The target was dihydroneopterin aldolase from Thermoproteota, or possibly one domain of it, an enzyme of folate biosynthesis. Its binding site was a stretch of strands and adjoining loops, with hydrophobic side chains flanked by charged ones.

Target sequence: MAGGLRVVEAGGCVDEVELEARVEAVCPVTGIVDVYRLMLRYTPPRSARGCRYLEALSVHDYLAGFRGIKILQEELAARIAEEVCRALGGGLVRVTLEGSHGPVAMRVTAARSCGEPGEAEG

Starting binder, a 93-residue minibinder: GKRGEYADVLDNYDEDDDPFAVAVKVGSIVFGLDVDELSEEEKEDLYQYLLDNIYEVVKELKKQLEELGFSEEEKERLVYIASRPINLAHFNQ

Predicted starting complex, target first:
Amino acid sequence: MAGGLRVVEAGGCVDEVELEARVEAVCPVTGIVDVYRLMLRYTPPRSARGCRYLEALSVHDYLAGFRGIKILQEELAARIAEEVCRALGGGLVRVTLEGSHGPVAMRVTAARSCGEPGEAEG
Amino acid sequence: GKRGEYADVLDNYDEDDDPFAVAVKVGSIVFGLDVDELSEEEKEDLYQYLLDNIYEVVKELKKQLEELGFSEEEKERLVYIASRPINLAHFNQ
Repeated sequence: MAGGLRVVEAGGCVDEVELEARVEAVCPVTGIVDVYRLMLRYTPPRSARGCRYLEALSVHDYLAGFRGIKILQEELAARIAEEVCRALGGGLVRVTLEGSHGPVAMRVTAARSCGEPGEAEG
Repeated sequence: GKRGEYADVLDNYDEDDDPFAVAVKVGSIVFGLDVDELSEEEKEDLYQYLLDNIYEVVKELKKQLEELGFSEEEKERLVYIASRPINLAHFNQ
């Protein structure tokens, strides 16, 4: 189970969920704090009771856990996408991180197909 | 001296502190300035310099901390403290 992410089930499935958040991490090369704008999009996988969704406050807590963690922007985007996939157990996940490294503005996207519903729960 | 001033930052830093005040305090130490003697205009000028030059300022900070004999953990913490308010400000722009 991905650390901190919780999933809830609800009927009346939607086609896509999109959420935006701030993520703080630390550059492993310089030690400088990096602050990113995250856009996370996912197609909710079906379950017996409807669809599976990320619980929004758990997303906040999960992302806050990267504060102080040394990780590259590229690695962070990939890790978030993979961990969201694992928590949801299906569907499609797309993570975009936007941020600047001095004069260089970077946008990094990681997209994952999470396999069949229920696979990532194991 | 500078060592004592950096130690005070380490001892008193709270993530909820005013980002402007934290940035100006640490930047003033890097440049050998007394934050309490800076006018408001001088603090704003220093803050703008930090916004524009944080990578070079962190490089100088690391150099000073090494010369003053801070541990690796203390140096990493001070780089964290110095850079966070600046890059939160860049996020909000």

Every structure and change in binding described here came from a model's prediction, not from measurement.

## Design 1: E15D/K62R

The binder's loop residue E15 formed a salt bridge with the target's R67, while K62, in helix 3, hydrogen-bonded to the target backbone at T30. Predicted binding was about the same with E15D/K62R, and the starting design remained the running best. Both interactions survived, probably because each replacement kept its charge.

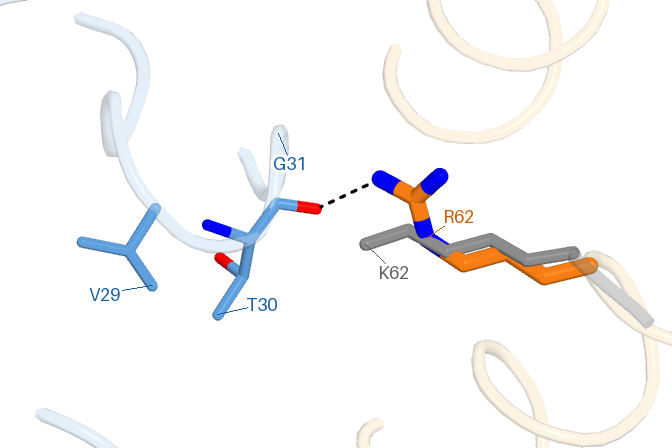
K62R beside the target's T30, with the old side chain gray, the new one orange and target residues blue. Only one of the repeated predictions is pictured each time, with dashes for its possible hydrogen bonds; a bond that most other predictions lack is treated as absent in the text.

## Design 2: E15V/Y55E

Besides the E15 salt bridge, this design altered Y55 in helix 3, which lay against the target's I32, H101 and G102 and hydrogen-bonded to the G102 backbone. It was predicted to bind worse. V15 only grazed R67, and E55 retained just the I32 contact. Losing the charge pair, the broad aromatic surface or both could explain the decline.

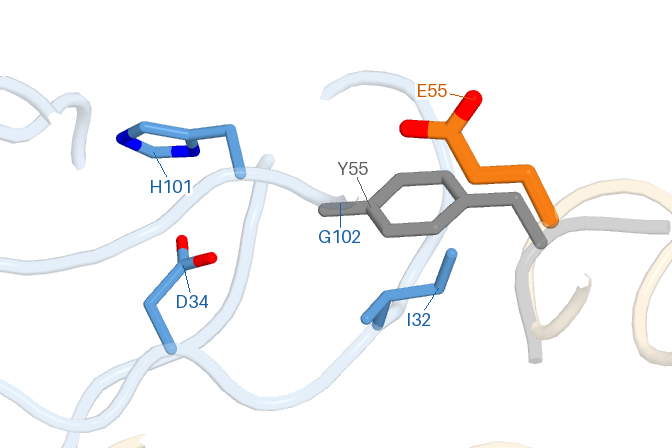
Y55E near the target's I32, H101 and G102.

## Design 3: Y55T/K62R/Y80N

K62R returned alongside replacements of Y55 and of Y80, a helix 4 residue resting on the target's V26 and V33. The variant was predicted to bind far worse and could not be placed confidently. Since K62R had been tolerated earlier, suspicion fell on the small polar residues, which could hardly cover the hydrophobic surface the tyrosines had.

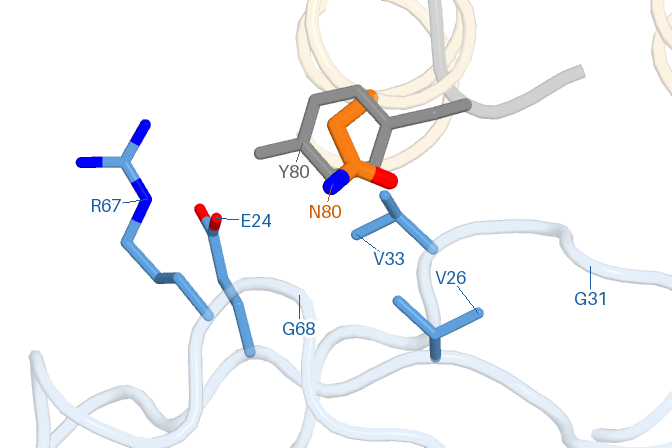
Y80N with the target's V26 and V33.

## Design 4: E15F/K62W/L88S

Aromatic rings replaced the binder's charged E15 and K62, and serine replaced L88, which packed from helix 4 against the target's R22, E24 and V35. Far worse binding was predicted, with no reliable pose. Phenylalanine cannot form a salt bridge and serine offers little nonpolar surface, but the individual costs were unresolved.

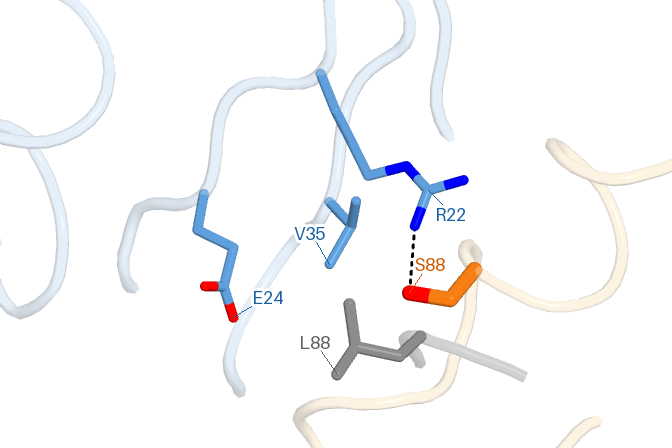
L88S facing the target's R22, E24 and V35.

## Design 5: V58F/N87Y

The binder's V58, in helix 3, touched the target's I32, and N87, in helix 4, hydrogen-bonded to the target backbone at V33. With both enlarged, the design was predicted to bind far worse. Its placement was uncertain, though bulky rings may have crowded a closely fitted strand.

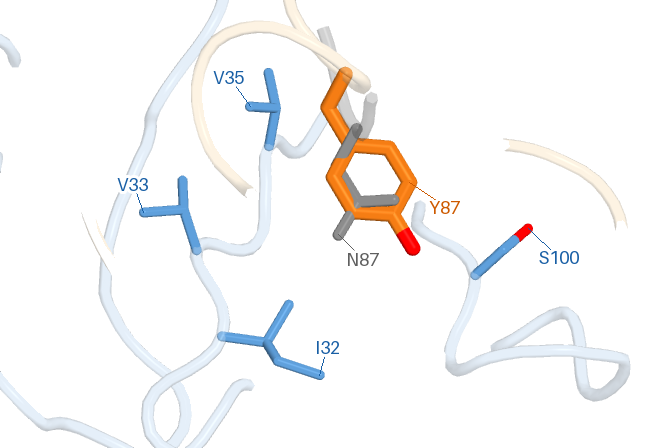
N87Y near the target's V33 and V35.

## Design 6: V58N/S83V

Like V58, the binder's S83 in helix 4 packed against the target's I32, and it also hydrogen-bonded to the backbone of neighboring V33. The prediction was for far worse binding, and no dependable complex emerged. The edits plausibly mismatched both spots, putting an amide against a hydrophobic side chain and removing a hydroxyl beside polar backbone.

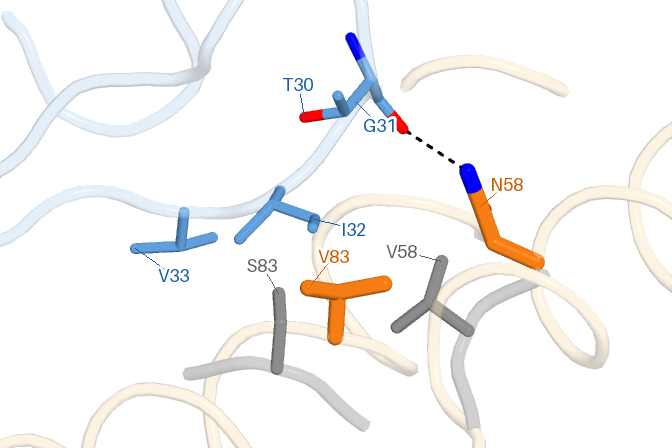
S83V and V58N around the target's I32 and V33.

## Design 7: E15D/Q48N

These edits shortened E15, the partner of the target's R67, and Q48, a helix 3 residue with no lasting target contact. The design was predicted to bind better and became the running best, carrying both edits forward. D15 kept the salt bridge and N48 stayed clear of the target, so the contacts did not explain the gain.

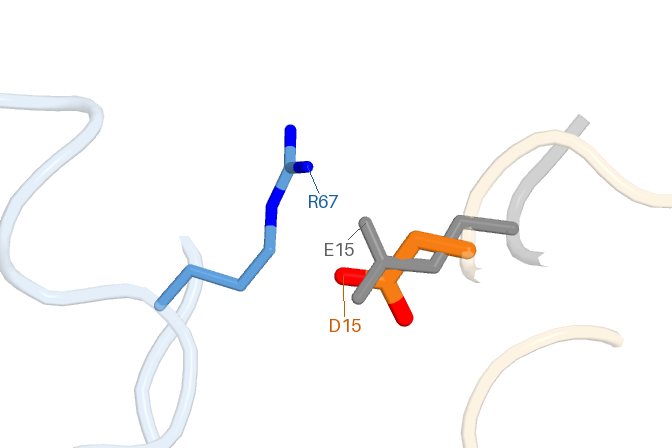
E15D beside the target's R67.

## Design 8: E76F/R84S/L88E

In helix 4, E76 paired with the target's K70. The binder's R84 formed a salt bridge with the target's E24 and packed on V33, despite the like charges of R22 and R67 nearby; L88 now touched the target's R22 and V35. This variant was predicted to bind far worse, without a credible pose. Removing salt bridges while putting a charge against valine offered a likely explanation.

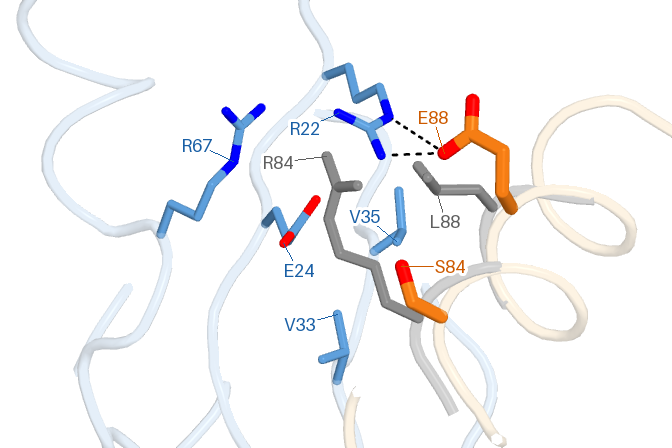
R84S and L88E among the target's R22, E24, V33 and V35.

## Design 9: Y80W/L88I/F91S

Along with Y80 and L88, this design changed F91, which spread from helix 4 over the target's R22, V35, Y36 and R37. Predicted binding was far worse, and the model settled on no convincing arrangement. Losing the phenyl ring was the most drastic chemical change, although the larger W80 or differently branched I88 might also have fitted poorly.

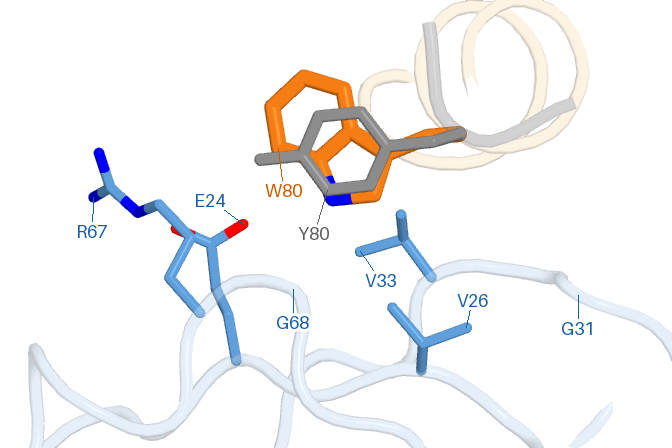
Y80W near the target's V26 and V33.

## Design 10: Y55F/L88Q/F91V

The binder's Y55 still lay on the target's I32 and G102, bonding to the latter's backbone, while L88 and F91 shared the target's R22 and V35. Replacing all three gave a design predicted to bind far worse, with no trustworthy pose. Reduced hydrophobic cover around V35 may have been responsible, and the worth of the tyrosine hydroxyl remained unknown.

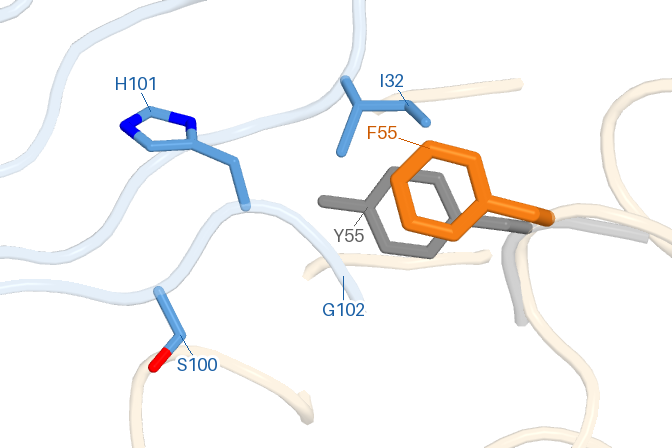
Y55F laid onto the earlier design's pose, near the target's I32 and G102.

## Design 11: V30I/E44R/P85G

The binder's V30, E44 and P85 sat in helices 2, 3 and 4, respectively, none steadily touching the target. This combination was predicted to bind far better, and all three edits passed into the new running best.

The replacements made no steady target contacts either. Elsewhere, the Y55 hydrogen bond moved from the target's G102 backbone to that of H101, and the binder's V79 lost touch with the target's I32. Removing a proline beside R84 may have let helix 4 settle differently, but no edit was isolated and the contacts left the gain unexplained.

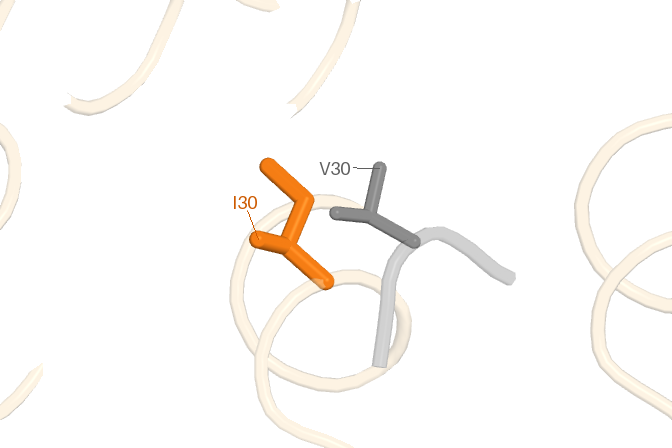
V30I, with no target residue close enough to be drawn.

## Design 12: Y55I/F91W

The binder's Y55 covered the target's I32, H101 and G102, and F91 covered its R22, V35, Y36 and R37. Worse binding was predicted for this pair of edits. W91 kept the same partners, but I55 touched only G102, without the hydrogen bond, and the binder's L88 lost the target's V35. Isoleucine probably lacked the tyrosine's reach, while tryptophan may have displaced its neighbor.

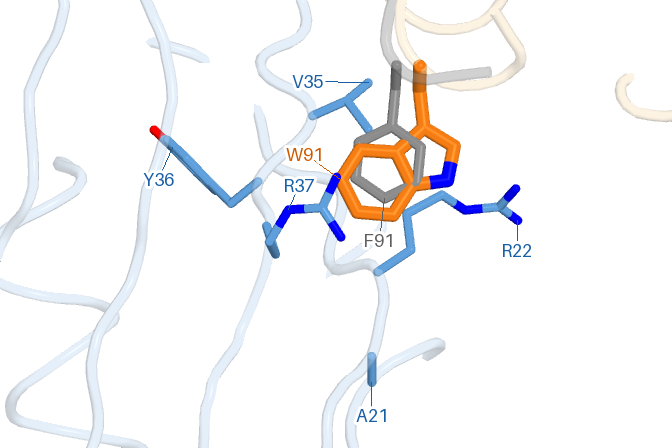
F91W against the target's R22, V35, Y36 and R37.

## Design 13: E76R/R84K/L88K

Basic residues went in at E76, the partner of the target's K70; at R84, the partner of its E24; and at L88, which rested on its R22 and V35. The design was predicted to bind far worse. K84 preserved the salt bridge, but R76 made no steady contact and K88 brought a like charge close to R22. The binder's D15 also lost the target's R67. Added positive charge probably suited this largely basic surface poorly.

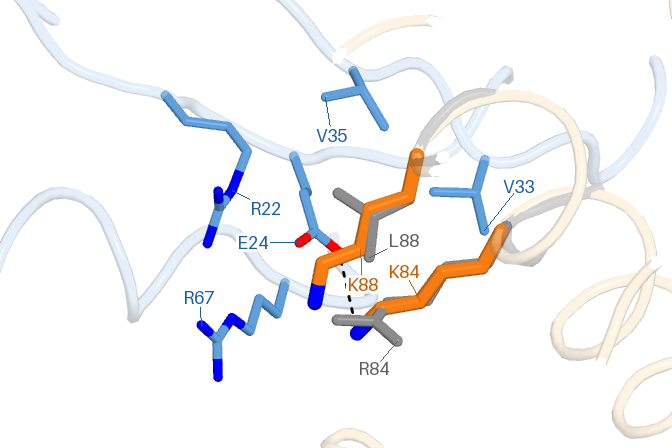
R84K and L88K near the target's R22, E24 and V35.

## Design 14: D15E/N48Q/H90K

This design reversed the earlier edits at the binder's D15, paired with the target's R67, and N48, and also changed H90 in helix 4. Neither N48 nor H90 steadily touched the target. It was predicted to bind worse. E15 kept the salt bridge and K90 merely brushed the target's S100, but L88 lost the target's R22 and F91 its Y36, suggesting looser packing along helix 4.

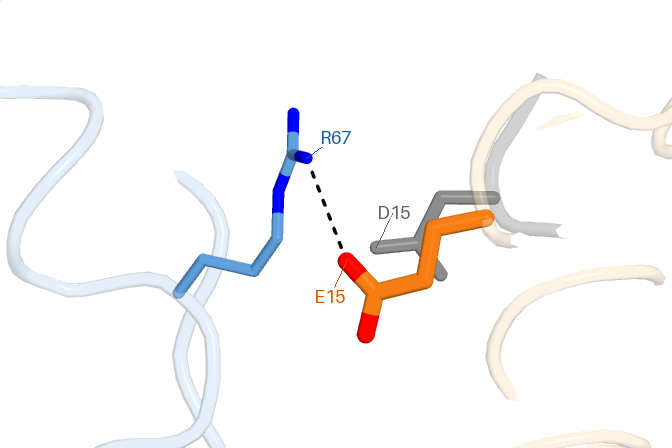
D15E beside the target's R67.

## Design 15: V58G/K62Q/S83M

The binder's V58 and S83 flanked the target's I32, while K62 and S83 bonded to the target backbone at T30 and V33, respectively. Far worse binding was predicted, and the pose was unresolved. Glycine may have left a gap and weakened helix 3, while methionine added bulk without serine's hydroxyl.

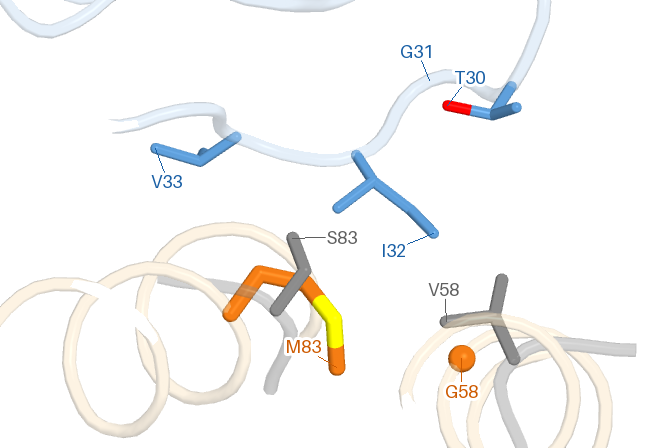
S83M and V58G around the target's I32 and V33.

## Design 16: N48Q/E66D

Neither N48 nor E66, both in the binder's helix 3, had a steady target contact. The variant was predicted to bind about as well as the running best and did not replace it. Both new residues stayed off the interface. This hinted that position 48 had mattered little in designs 7 and 14.

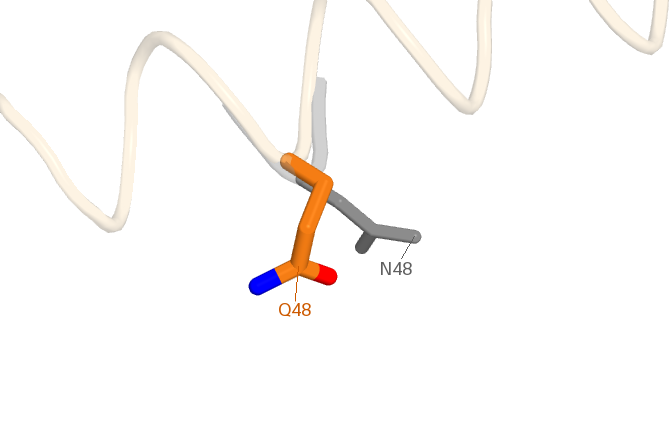
N48Q, with no target residue within drawing range.

## Design 17: R3K/D8E/A21V

The binder's R3 and D8, in helix 1, and A21, in helix 2, likewise lacked steady target contacts. Predicted binding was essentially unchanged, and the edits were not kept. These mild substitutions gained no contacts, consistent with their having little effect.

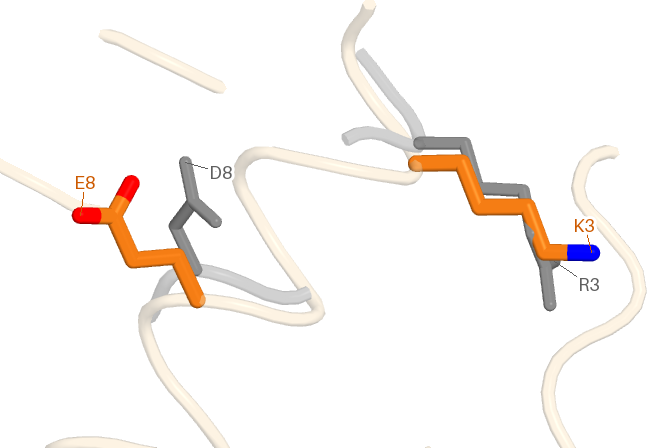
R3K and D8E, with no target residue near enough to be shown.

## The final design and its interface

Design 11 was the overall best, combining E15D/V30I/E44R/Q48N/P85G. It had a confidently modelled interface and was predicted to bind far better than the starting design.

Final sequence: GKRGEYADVLDNYDDDDDPFAVAVKVGSIIFGLDVDELSEEEKRDLYNYLLDNIYEVVKELKKQLEELGFSEEEKERLVYIASRGINLAHFNQ

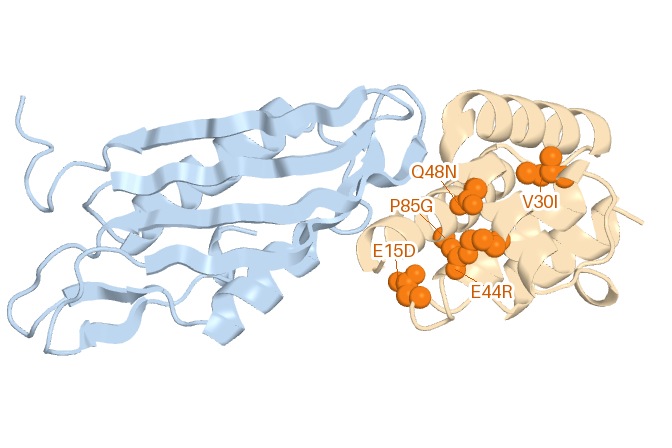
The final complex, with the target pale blue, the binder pale orange and side chains differing from the start as orange spheres.

Because edits came in groups, preferences at single positions remained inferences. The predictions favored a binder that enclosed the target's I32 with compact hydrophobic residues, I54 and V58, and with Y55, whose ring also reached the target's H101 and G102. Along helix 4, they favored nonpolar cover: V79 on the target's G31, Y80 on its V26 and V33, and L88 with aromatic F91 around its R22 and V35.

The target's exposed backbone suited small polar S83 and N87 at V33, and lysine or arginine at binder position 62 beside T30. Charges were best matched by an acid at binder position 15, possibly aspartate in preference, for the target's R67, by E76 for its K70, and by a basic residue at 84 for its E24.

The predictions argued against bulk at binder positions 58, 83 and 87, small or polar replacements for the large hydrophobic residues, and new positive charge facing the target's R22 or K70. They favored preserving the chemistry of the contact face and exploring the scaffold behind it, where the largest predicted gain arose.